Designing a minibinder against an HTH rpiR-type domain-containing protein from Bacillales

Target sequence: MSICESIKKRFIRLSKGQRRVAQFVLNDPSIVTTKIAAEVGKIAGVSESTVIRFCYAMDFAGYSELQRRMKEDLAYQK

Starting binder: SSSLSETFAKILLEIAESLLKEYRNGKKKKVKKDIKFLKRVVEEELSGEVEEDEEEEEEEEEEEEDDEELLKWLISLLEKYLNQ

Folding the sequences together gives this model.
Amino acid sequence: MSICESIKKRFIRLSKGQRRVAQFVLNDPSIVTTKIAAEVGKIAGVSESTVIRFCYAMDFAGYSELQRRMKEDLAYQK
Amino acid sequence: SSSLSETFAKILLEIAESLLKEYRNGKKKKVKKDIKFLKRVVEEELSGEVEEDEEEEEEEEEEEEDDEELLKWLISLLEKYLNQ
């Protein structure tokens, strides 16, 4: 199951700020693979802490794990 | 038209349709919590910035017929936003 599918399944259980992060990640997953959490927060209009809590809501230990999993997912995808 | 709300509406519509399908397939208890989450998220989207001035003091008990009609209403509403 892709990270994007996992995000969609959890979408309604996210906080409002976490949904902003989810939206931008779903629109362009590569932002996670190339940008640090603070930059993702600026793109989504939320704090870096909100990005980190989004990672926890996705059952990751933190942003680095989300990045790694997304890089693997995008490389495997197709 | 082309705003962040349209993207949310698309995601929420997909979830609502999936929940309705599961609800009709007899998984009513399984999806009940997600139906409540969906309702809350849609309400937040429609009101924009939530100030909590809405006087939401409706803590009604679970009602199965309400759940299906709620999902159908939400689907119709979200489709309207996507078809603007």
């Amino acid at each position: 199951m892709s990270i994007c599918e996992s995000i969609k399944k959890r979408f309604i259980r996210l906080s409002k700020g976490q949904r902003r992060v989810a939206q931008f990640v779903l629109n362009d997953p590569s932002i996670v693979t190339t940008k640090i959490a603070a930059e993702v927060g600026k793109i989504a209009g939320v704090s870096e802490s909100t990005v980190i809590r989004f990672c926890y809501a996705m059952d990751f230990a933190g942003y680095s794990e989300l990045q790694r999993r997304m890089k693997e997912d995008l490389a495997y995808q197709k | 038209s082309s705003s962040l709300s349209e993207t949310f509406a698309k995601i929420l519509l997909e979830i609502a349709e999936s929940l309705l399908k599961e609800y009709r397939n007899g998984k009513k208890k399984k999806v009940k919590k997600d139906i409540k989450f969906l309702k809350r998220v849609v309400e937040e989207e429609l009101s924009g910035e939530v100030e909590e001035d809405e006087e939401e003091e409706e803590e009604e008990e679970e009602e199965e017929e309400d759940d299906e009609e709620l999902l159908k209403w939400l689907i119709s509403l979200l489709e309207k936003y996507l078809n603007q």

All structures and binding outcomes described here come from prediction, and none has been measured.

1. The first mutant changes binder Leu12 to Trp, Asp34 to Glu and Val41 to Trp, and it ranks far worse than the starting design. In the starting binder, Leu12 in helix 1 rests against target Phe11. From helix 2, Asp34 touches target Ile12 and forms a salt bridge with Arg13, while Val41 meets target Ile12 and Arg19. The mutant cannot be placed reliably on the target. Two large indole rings may crowd this patch, but the three replacements cannot be judged separately. The start remains the working design.

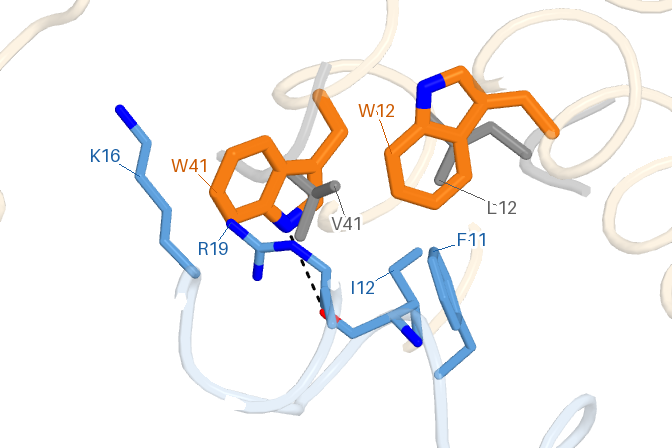
Binder Val41 to Trp and Leu12 to Trp near target Phe11, Ile12, Lys16 and Arg19, with old side chains gray, new ones orange and target residues blue. Here and below, any dashes link polar atoms that lie close in one sampled model; only those that persist from model to model count as bonds in the text.

2. Replacing Phe8 with Leu, Glu44 with Met and Val50 with Met leaves the ranking about level. Phe8 in helix 1 spans target Phe11, Arg19, Arg20 and Gln23, whereas Leu reaches only Phe11 and Gln23. The uncharged Met44 gives up a salt bridge to target Arg19, and loop position 50 has no lasting contact either way. Elsewhere, binder Ile11 gains target Gln23 and binder Glu14 pairs with target Lys8, so gains may offset losses. The working design is unchanged.

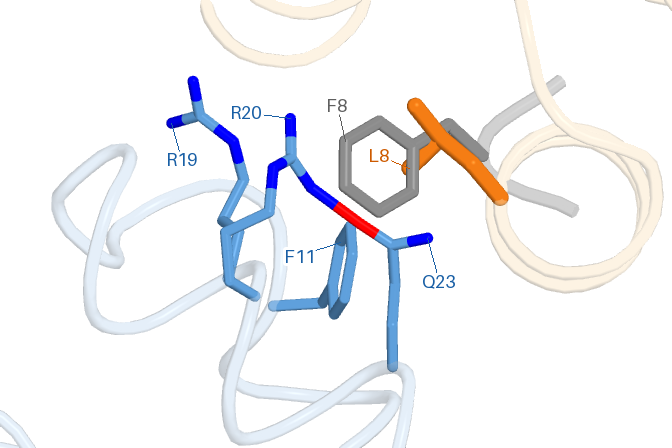
Binder Phe8 to Leu, with target Phe11, Arg19, Arg20 and Gln23.

3. Leu4 to Trp, Leu38 to Trp and Gly48 to Tyr together are disfavored by the calculation. Leu4 in helix 1 lies against target Gln23 and Phe24, but the larger Trp keeps only Gln23. Trp38 touches target Ile12, just as Leu did. In the loop, Tyr48 loses the backbone hydrogen bond that Gly made to target Lys16. The added bulk finds no new partners, and a salt bridge from binder Glu14 to target Lys8 evidently does not compensate.

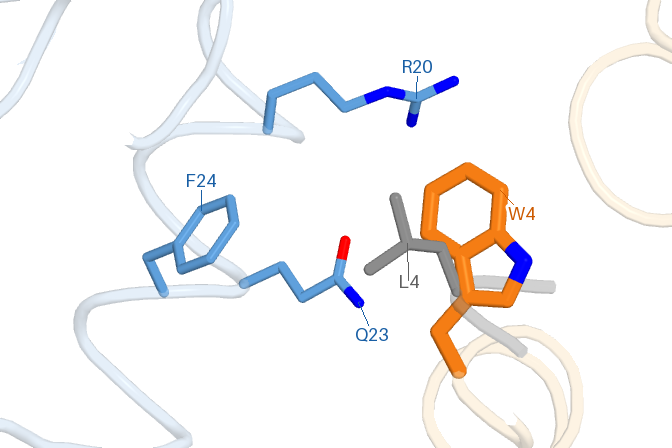
Binder Leu4 to Trp, with target Arg20, Gln23 and Phe24.

4. With Leu12 changed to Met and Asp34 to Phe, the binder is inferior to the working design by the score. No dependable complex emerges, so the new contacts are unknown. Phe cannot reproduce the charge pairing of Asp34 with target Arg13, and flexible Met may fit target Phe11 less well than Leu. Either could account for the decline.

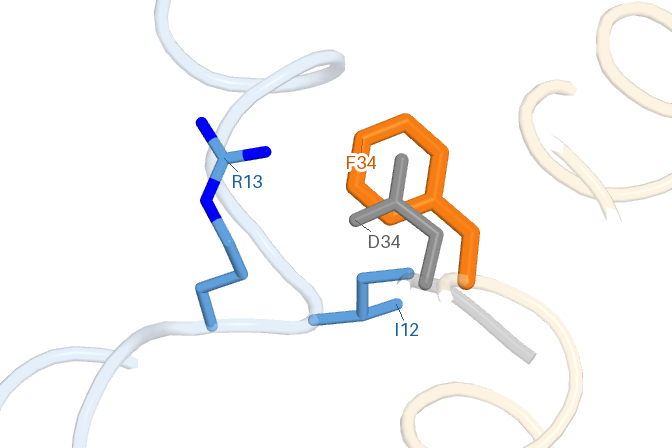
Binder Asp34 to Phe, with target Ile12 and Arg13.

5. Leu12 to Tyr, Glu14 to Arg and Asp34 to Ser give a mutant predicted to bind far more weakly. Again its position on the target is uncertain. Two acids disappear, one paired with target Arg13 and the other grazing target Lys8, and Arg14 adds a positive charge that Lys8 could repel. This plausibly suits a basic surface poorly, although the larger ring at position 12 may also contribute.

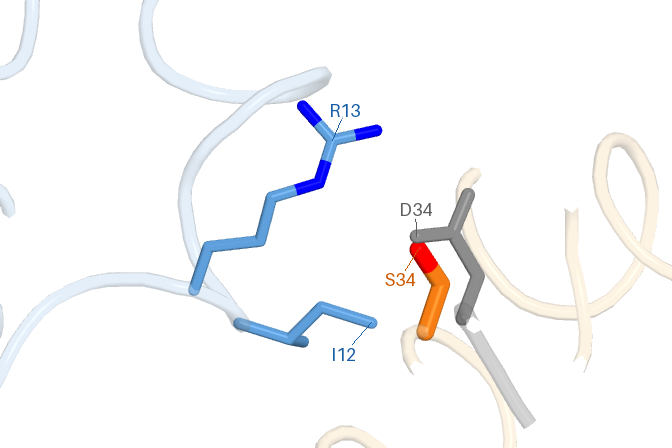
Binder Asp34 to Ser, with target Ile12 and Arg13.

6. Changing Ser5 to Thr and Phe8 to Ala yields a mutant that ranks better. Position 5 has no persistent contact before or after. Ala8 retains target Phe11 but gives up Arg19, Arg20 and Gln23, so lost contacts accompany the gain. A small side chain may let helix 1 settle more comfortably, though the effect of Thr5 cannot be separated out. This becomes the working design.

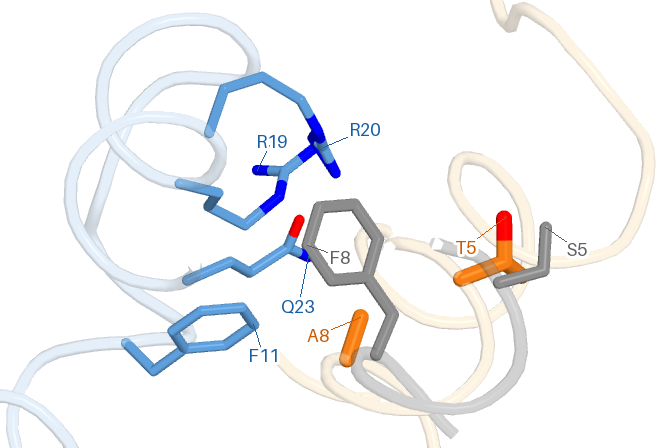
Binder Phe8 to Ala and Ser5 to Thr, with target Phe11, Arg19, Arg20 and Gln23.

7. Ser2 to Asn with Leu4 to Met makes no real difference to the score. Position 2, in the opening loop, stays clear of the target. Leu4 lies against target Gln23 and Phe24 and makes a backbone hydrogen bond to Gln23, while Met4 holds none of these consistently. The contacts do not explain why this costs so little. Neither replacement is kept.

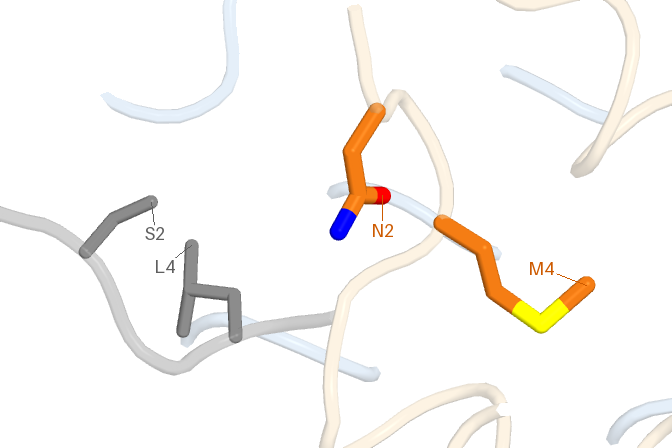
Binder Leu4 to Met and Ser2 to Asn, with the old binder laid onto the new pose and no target residue close enough to be drawn.

8. The mutant carrying Ile11 to Val and Leu12 to Tyr is predicted to bind more weakly. Binder Ile11 in helix 1 bridges target Phe11 and Leu26; the shorter Val keeps Phe11 and meets Lys8 but loses Leu26. Tyr12 touches target Ile12 as well as Phe11. Binder Glu14 gains a salt bridge to target Lys8, while binder Glu45 loses one to target Arg20. These shifts suggest that the pair seats the helices less well on the hydrophobic patch.

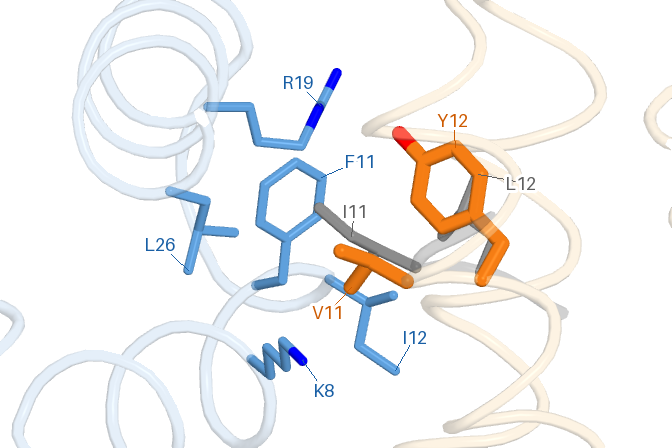
Binder Ile11 to Val and Leu12 to Tyr, with target Lys8, Phe11, Ile12, Arg19 and Leu26.

9. Ile11 to Arg combined with Glu45 to Tyr is strongly disfavored by the calculation, which finds no trustworthy arrangement of the two proteins. Arg puts a charge where Ile lay against the nonpolar target Phe11 and Leu26. Tyr removes the helix 2 acid that paired with both target Arg19 and Arg20. Each is a plausible liability, and their shares are unknown.

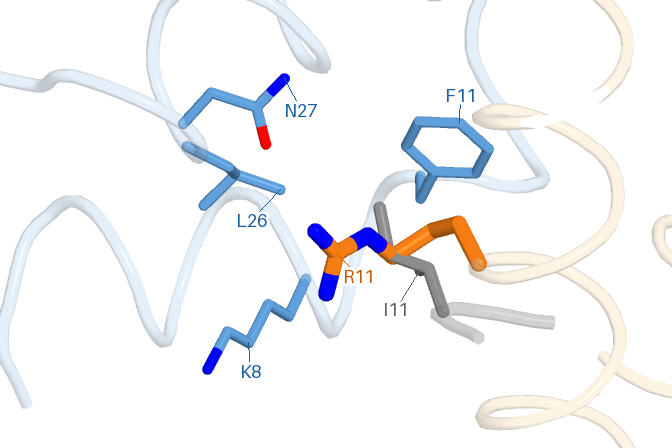
Binder Ile11 to Arg, with target Lys8, Phe11, Leu26 and Asn27.

10. Phe37 to Leu, Glu43 to Lys and Lys72 to Glu produce a binder that is superior by the score. Phe37 in helix 2 touches target Ile12 and Arg13, and Leu keeps only Ile12. Positions 43 in helix 2 and 72 in helix 4 have no regular target contact in either form. A smaller aliphatic residue may fit Ile12 more easily, or the charge reversals may help the binder's own fold. All three pass into the working design.

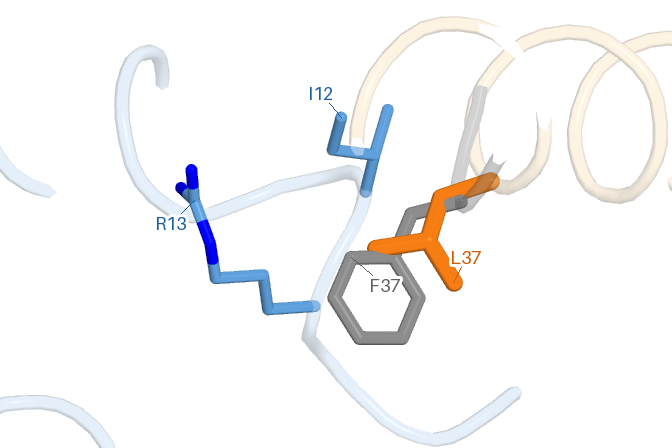
Binder Phe37 to Leu, with target Ile12 and Arg13.

11. Ser3 to Asn, Thr7 to Ile and Glu60 to Ala are together favored by the calculation. Near the start of helix 1, Asn3 makes a hydrogen bond to target Asn27 that Ser did not. Thr7 touches target Gln23 and hydrogen-bonds to Asn27, whereas Ile7 makes nonpolar contact with Asn27. Position 60 in helix 3 stays out of the interface. The gain may come from this rearrangement around Asn27, and the mutant becomes the working design.

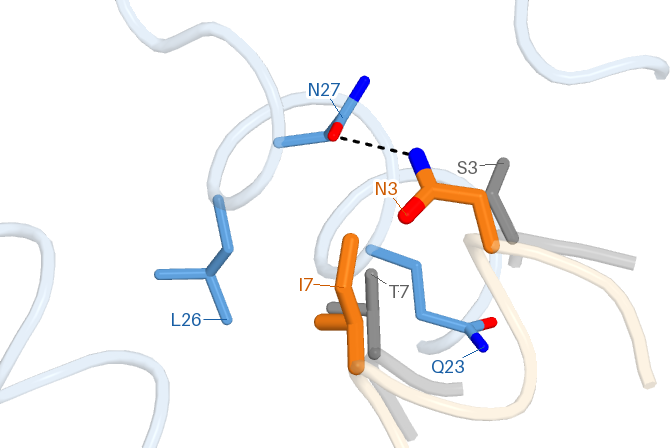
Binder Thr7 to Ile and Ser3 to Asn, with target Gln23, Leu26 and Asn27.

12. After Ala8 is changed to Pro and Asp34 to Glu, the binder is predicted to bind more tightly. Pro8 adds target Gln23 to the Phe11 contact. Binder Leu4 now reaches target Asn27 and binder Ile7 reaches target Gln23 and Leu26, although Asn3 loses its hydrogen bond. Glu34 keeps the salt bridge to target Arg13 while leaving Ile12. Proline usually strains a helix, but here its compact ring may angle the early turns toward the target. Both replacements enter the working design, with the credit unresolved.

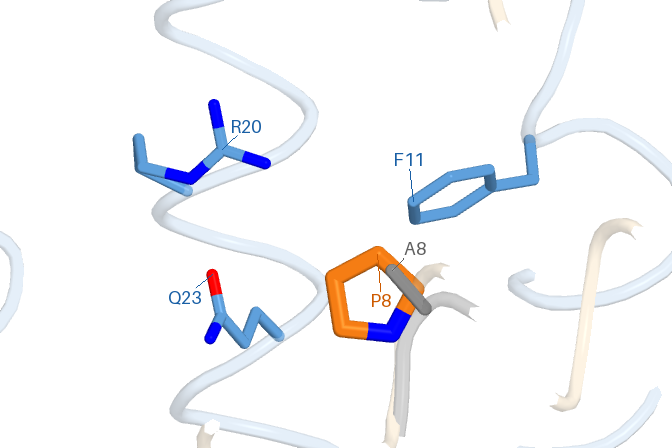
Binder Ala8 to Pro, with target Phe11, Arg20 and Gln23.

13. Ile15 to Thr with Val41 to Ala ranks worse. Thr15 in helix 1 still touches target Ile12 but offers it a more polar surface. Ala41 only brushes target Ile12 and Arg19, both of which Val contacts well. Binder Glu45 loses its salt bridge to target Arg20, while binder Glu44 gains a backbone hydrogen bond to target Lys16. Thinner hydrophobic cover around target Ile12 is a likely cause.

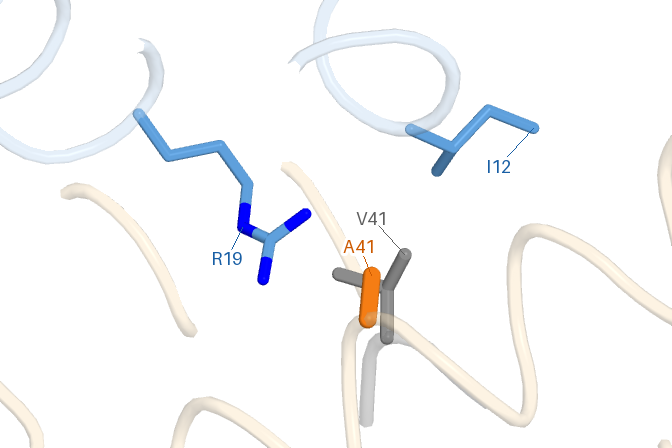
Binder Val41 to Ala, with target Ile12 and Arg19.

14. Replacing Ile7 with Tyr and Glu34 with Ala leaves the binder far inferior by the score. Tyr7 keeps target Gln23 and Leu26 and hydrogen-bonds to the Leu26 backbone, but it loses Asn27, and binder Leu4 loses its packing against target Gln23. Ala34 cannot pair with target Arg13 and scarcely reaches Ile12. Every mutant without an acid at position 34 has declined, which points to that salt bridge, though each carries other replacements too.

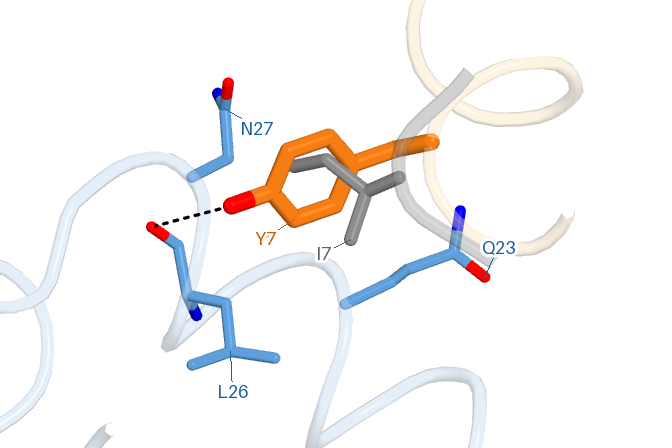
Binder Ile7 to Tyr, with target Gln23, Leu26 and Asn27.

15. Pro8 to Ala, Glu34 to Asp and Asp53 to Glu are predicted to weaken binding. Ala8 keeps target Phe11 but loses Gln23, and binder Leu4 lets go of target Asn27. Asp34 holds the Arg13 salt bridge and regains target Ile12. Loop position 53 makes no sustained contact as either acid, so the decline probably reflects undoing the pair introduced in mutant 12.

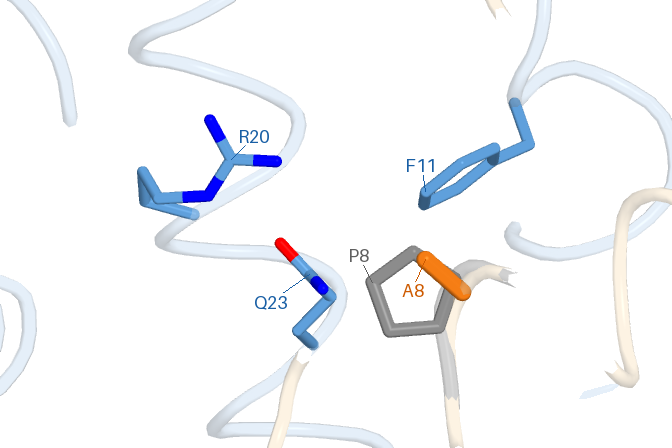
Binder Pro8 to Ala, with target Phe11, Arg20 and Gln23.

16. The calculation disfavors Pro8 to Ala paired with Val41 to Ala. Ala8 here retains both target Phe11 and Gln23, yet binder Leu4 loses target Asn27 and its backbone hydrogen bond to Gln23, and binder Ile7 loses target Leu26. Ala41 again makes only glancing contact with target Ile12 and Arg19, and binder Glu44 again gains the backbone bond to target Lys16. Since Glu34 is still present, the loosening of helix 1 suggests that Pro8 helps position its neighbors.

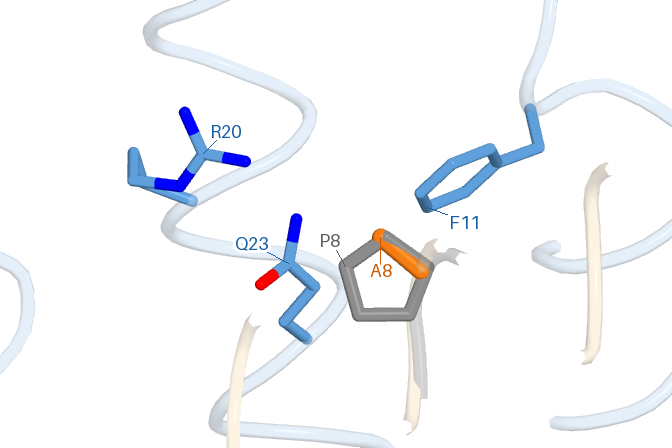
Binder Pro8 to Ala, with target Phe11, Arg20 and Gln23.

17. A mutant with Pro8 to Ala, Glu34 to Asp and Leu46 to Val ranks worse than the working design. Ala8 touches target Phe11 and Gln23, Asp34 meets target Ile12 and pairs with Arg13, and position 46 in helix 2 stays off the target. The losses lie elsewhere: binder Leu4 leaves target Asn27 and binder Ile7 leaves target Leu26. The Leu4 contact with Asn27 disappears in all three mutants that remove the proline, supporting an indirect role for it.

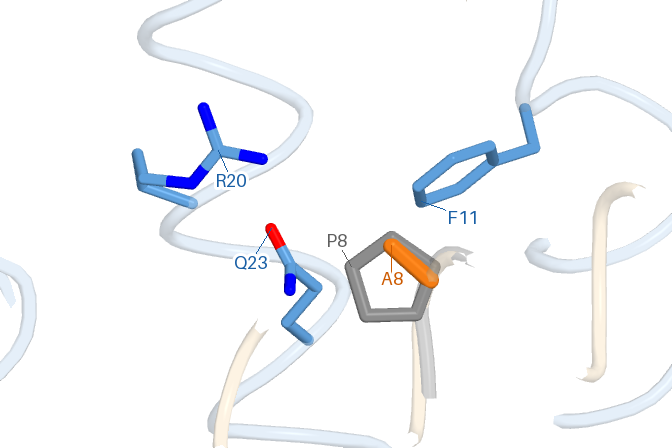
Binder Pro8 to Ala, with target Phe11, Arg20 and Gln23.

The best design overall is mutant 12, which also carries the replacements from mutants 6, 10 and 11. It ranks far better than the start, and its interface is predicted with confidence.

Final binder: SSNLTEIPAKILLEIAESLLKEYRNGKKKKVKKEIKLLKRVVKEELSGEVEEDEEEEEEAEEEEEDDEELLEWLISLLEKYLNQ

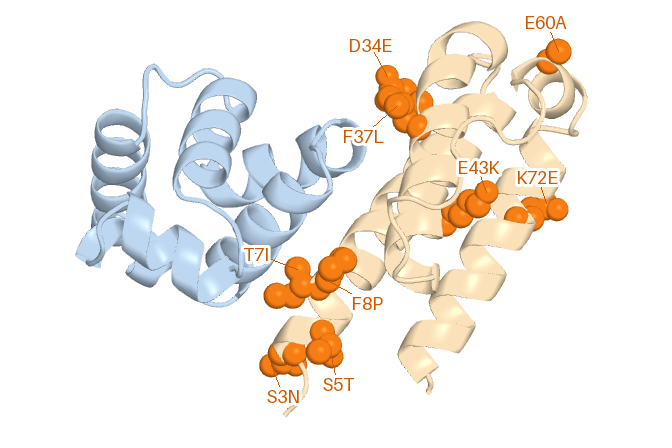
The whole final complex, with the target pale blue, the binder pale orange and side chains that differ from the start as orange spheres.

The predictions favor modest nonpolar side chains over the target's hydrophobic patch. On binder helix 1, Leu4 and Ile7 cover the region of target Gln23, Phe24, Leu26 and Asn27, while Pro8, Ile11 and Leu12 gather around target Phe11. Position 8 does well when compact, and position 4 tolerates Met. Binder Ile15, Leu37 and Val41 enclose target Ile12, and binder Val50 rests against target Lys16.

Around this patch, the predictions favor acids on helix 2: Glu34 facing target Arg13, Glu45 facing target Arg19 and Arg20, and the apparently more dispensable Glu44 facing Arg19. They argue against removing the acid at 34 or 45, placing a charge at 11, shrinking Val41, or adding large aromatics at 7, 12 or 41. Because every mutant combines replacements, these preferences are inferences, firmest where they recur, as at positions 8, 12, 34 and 41.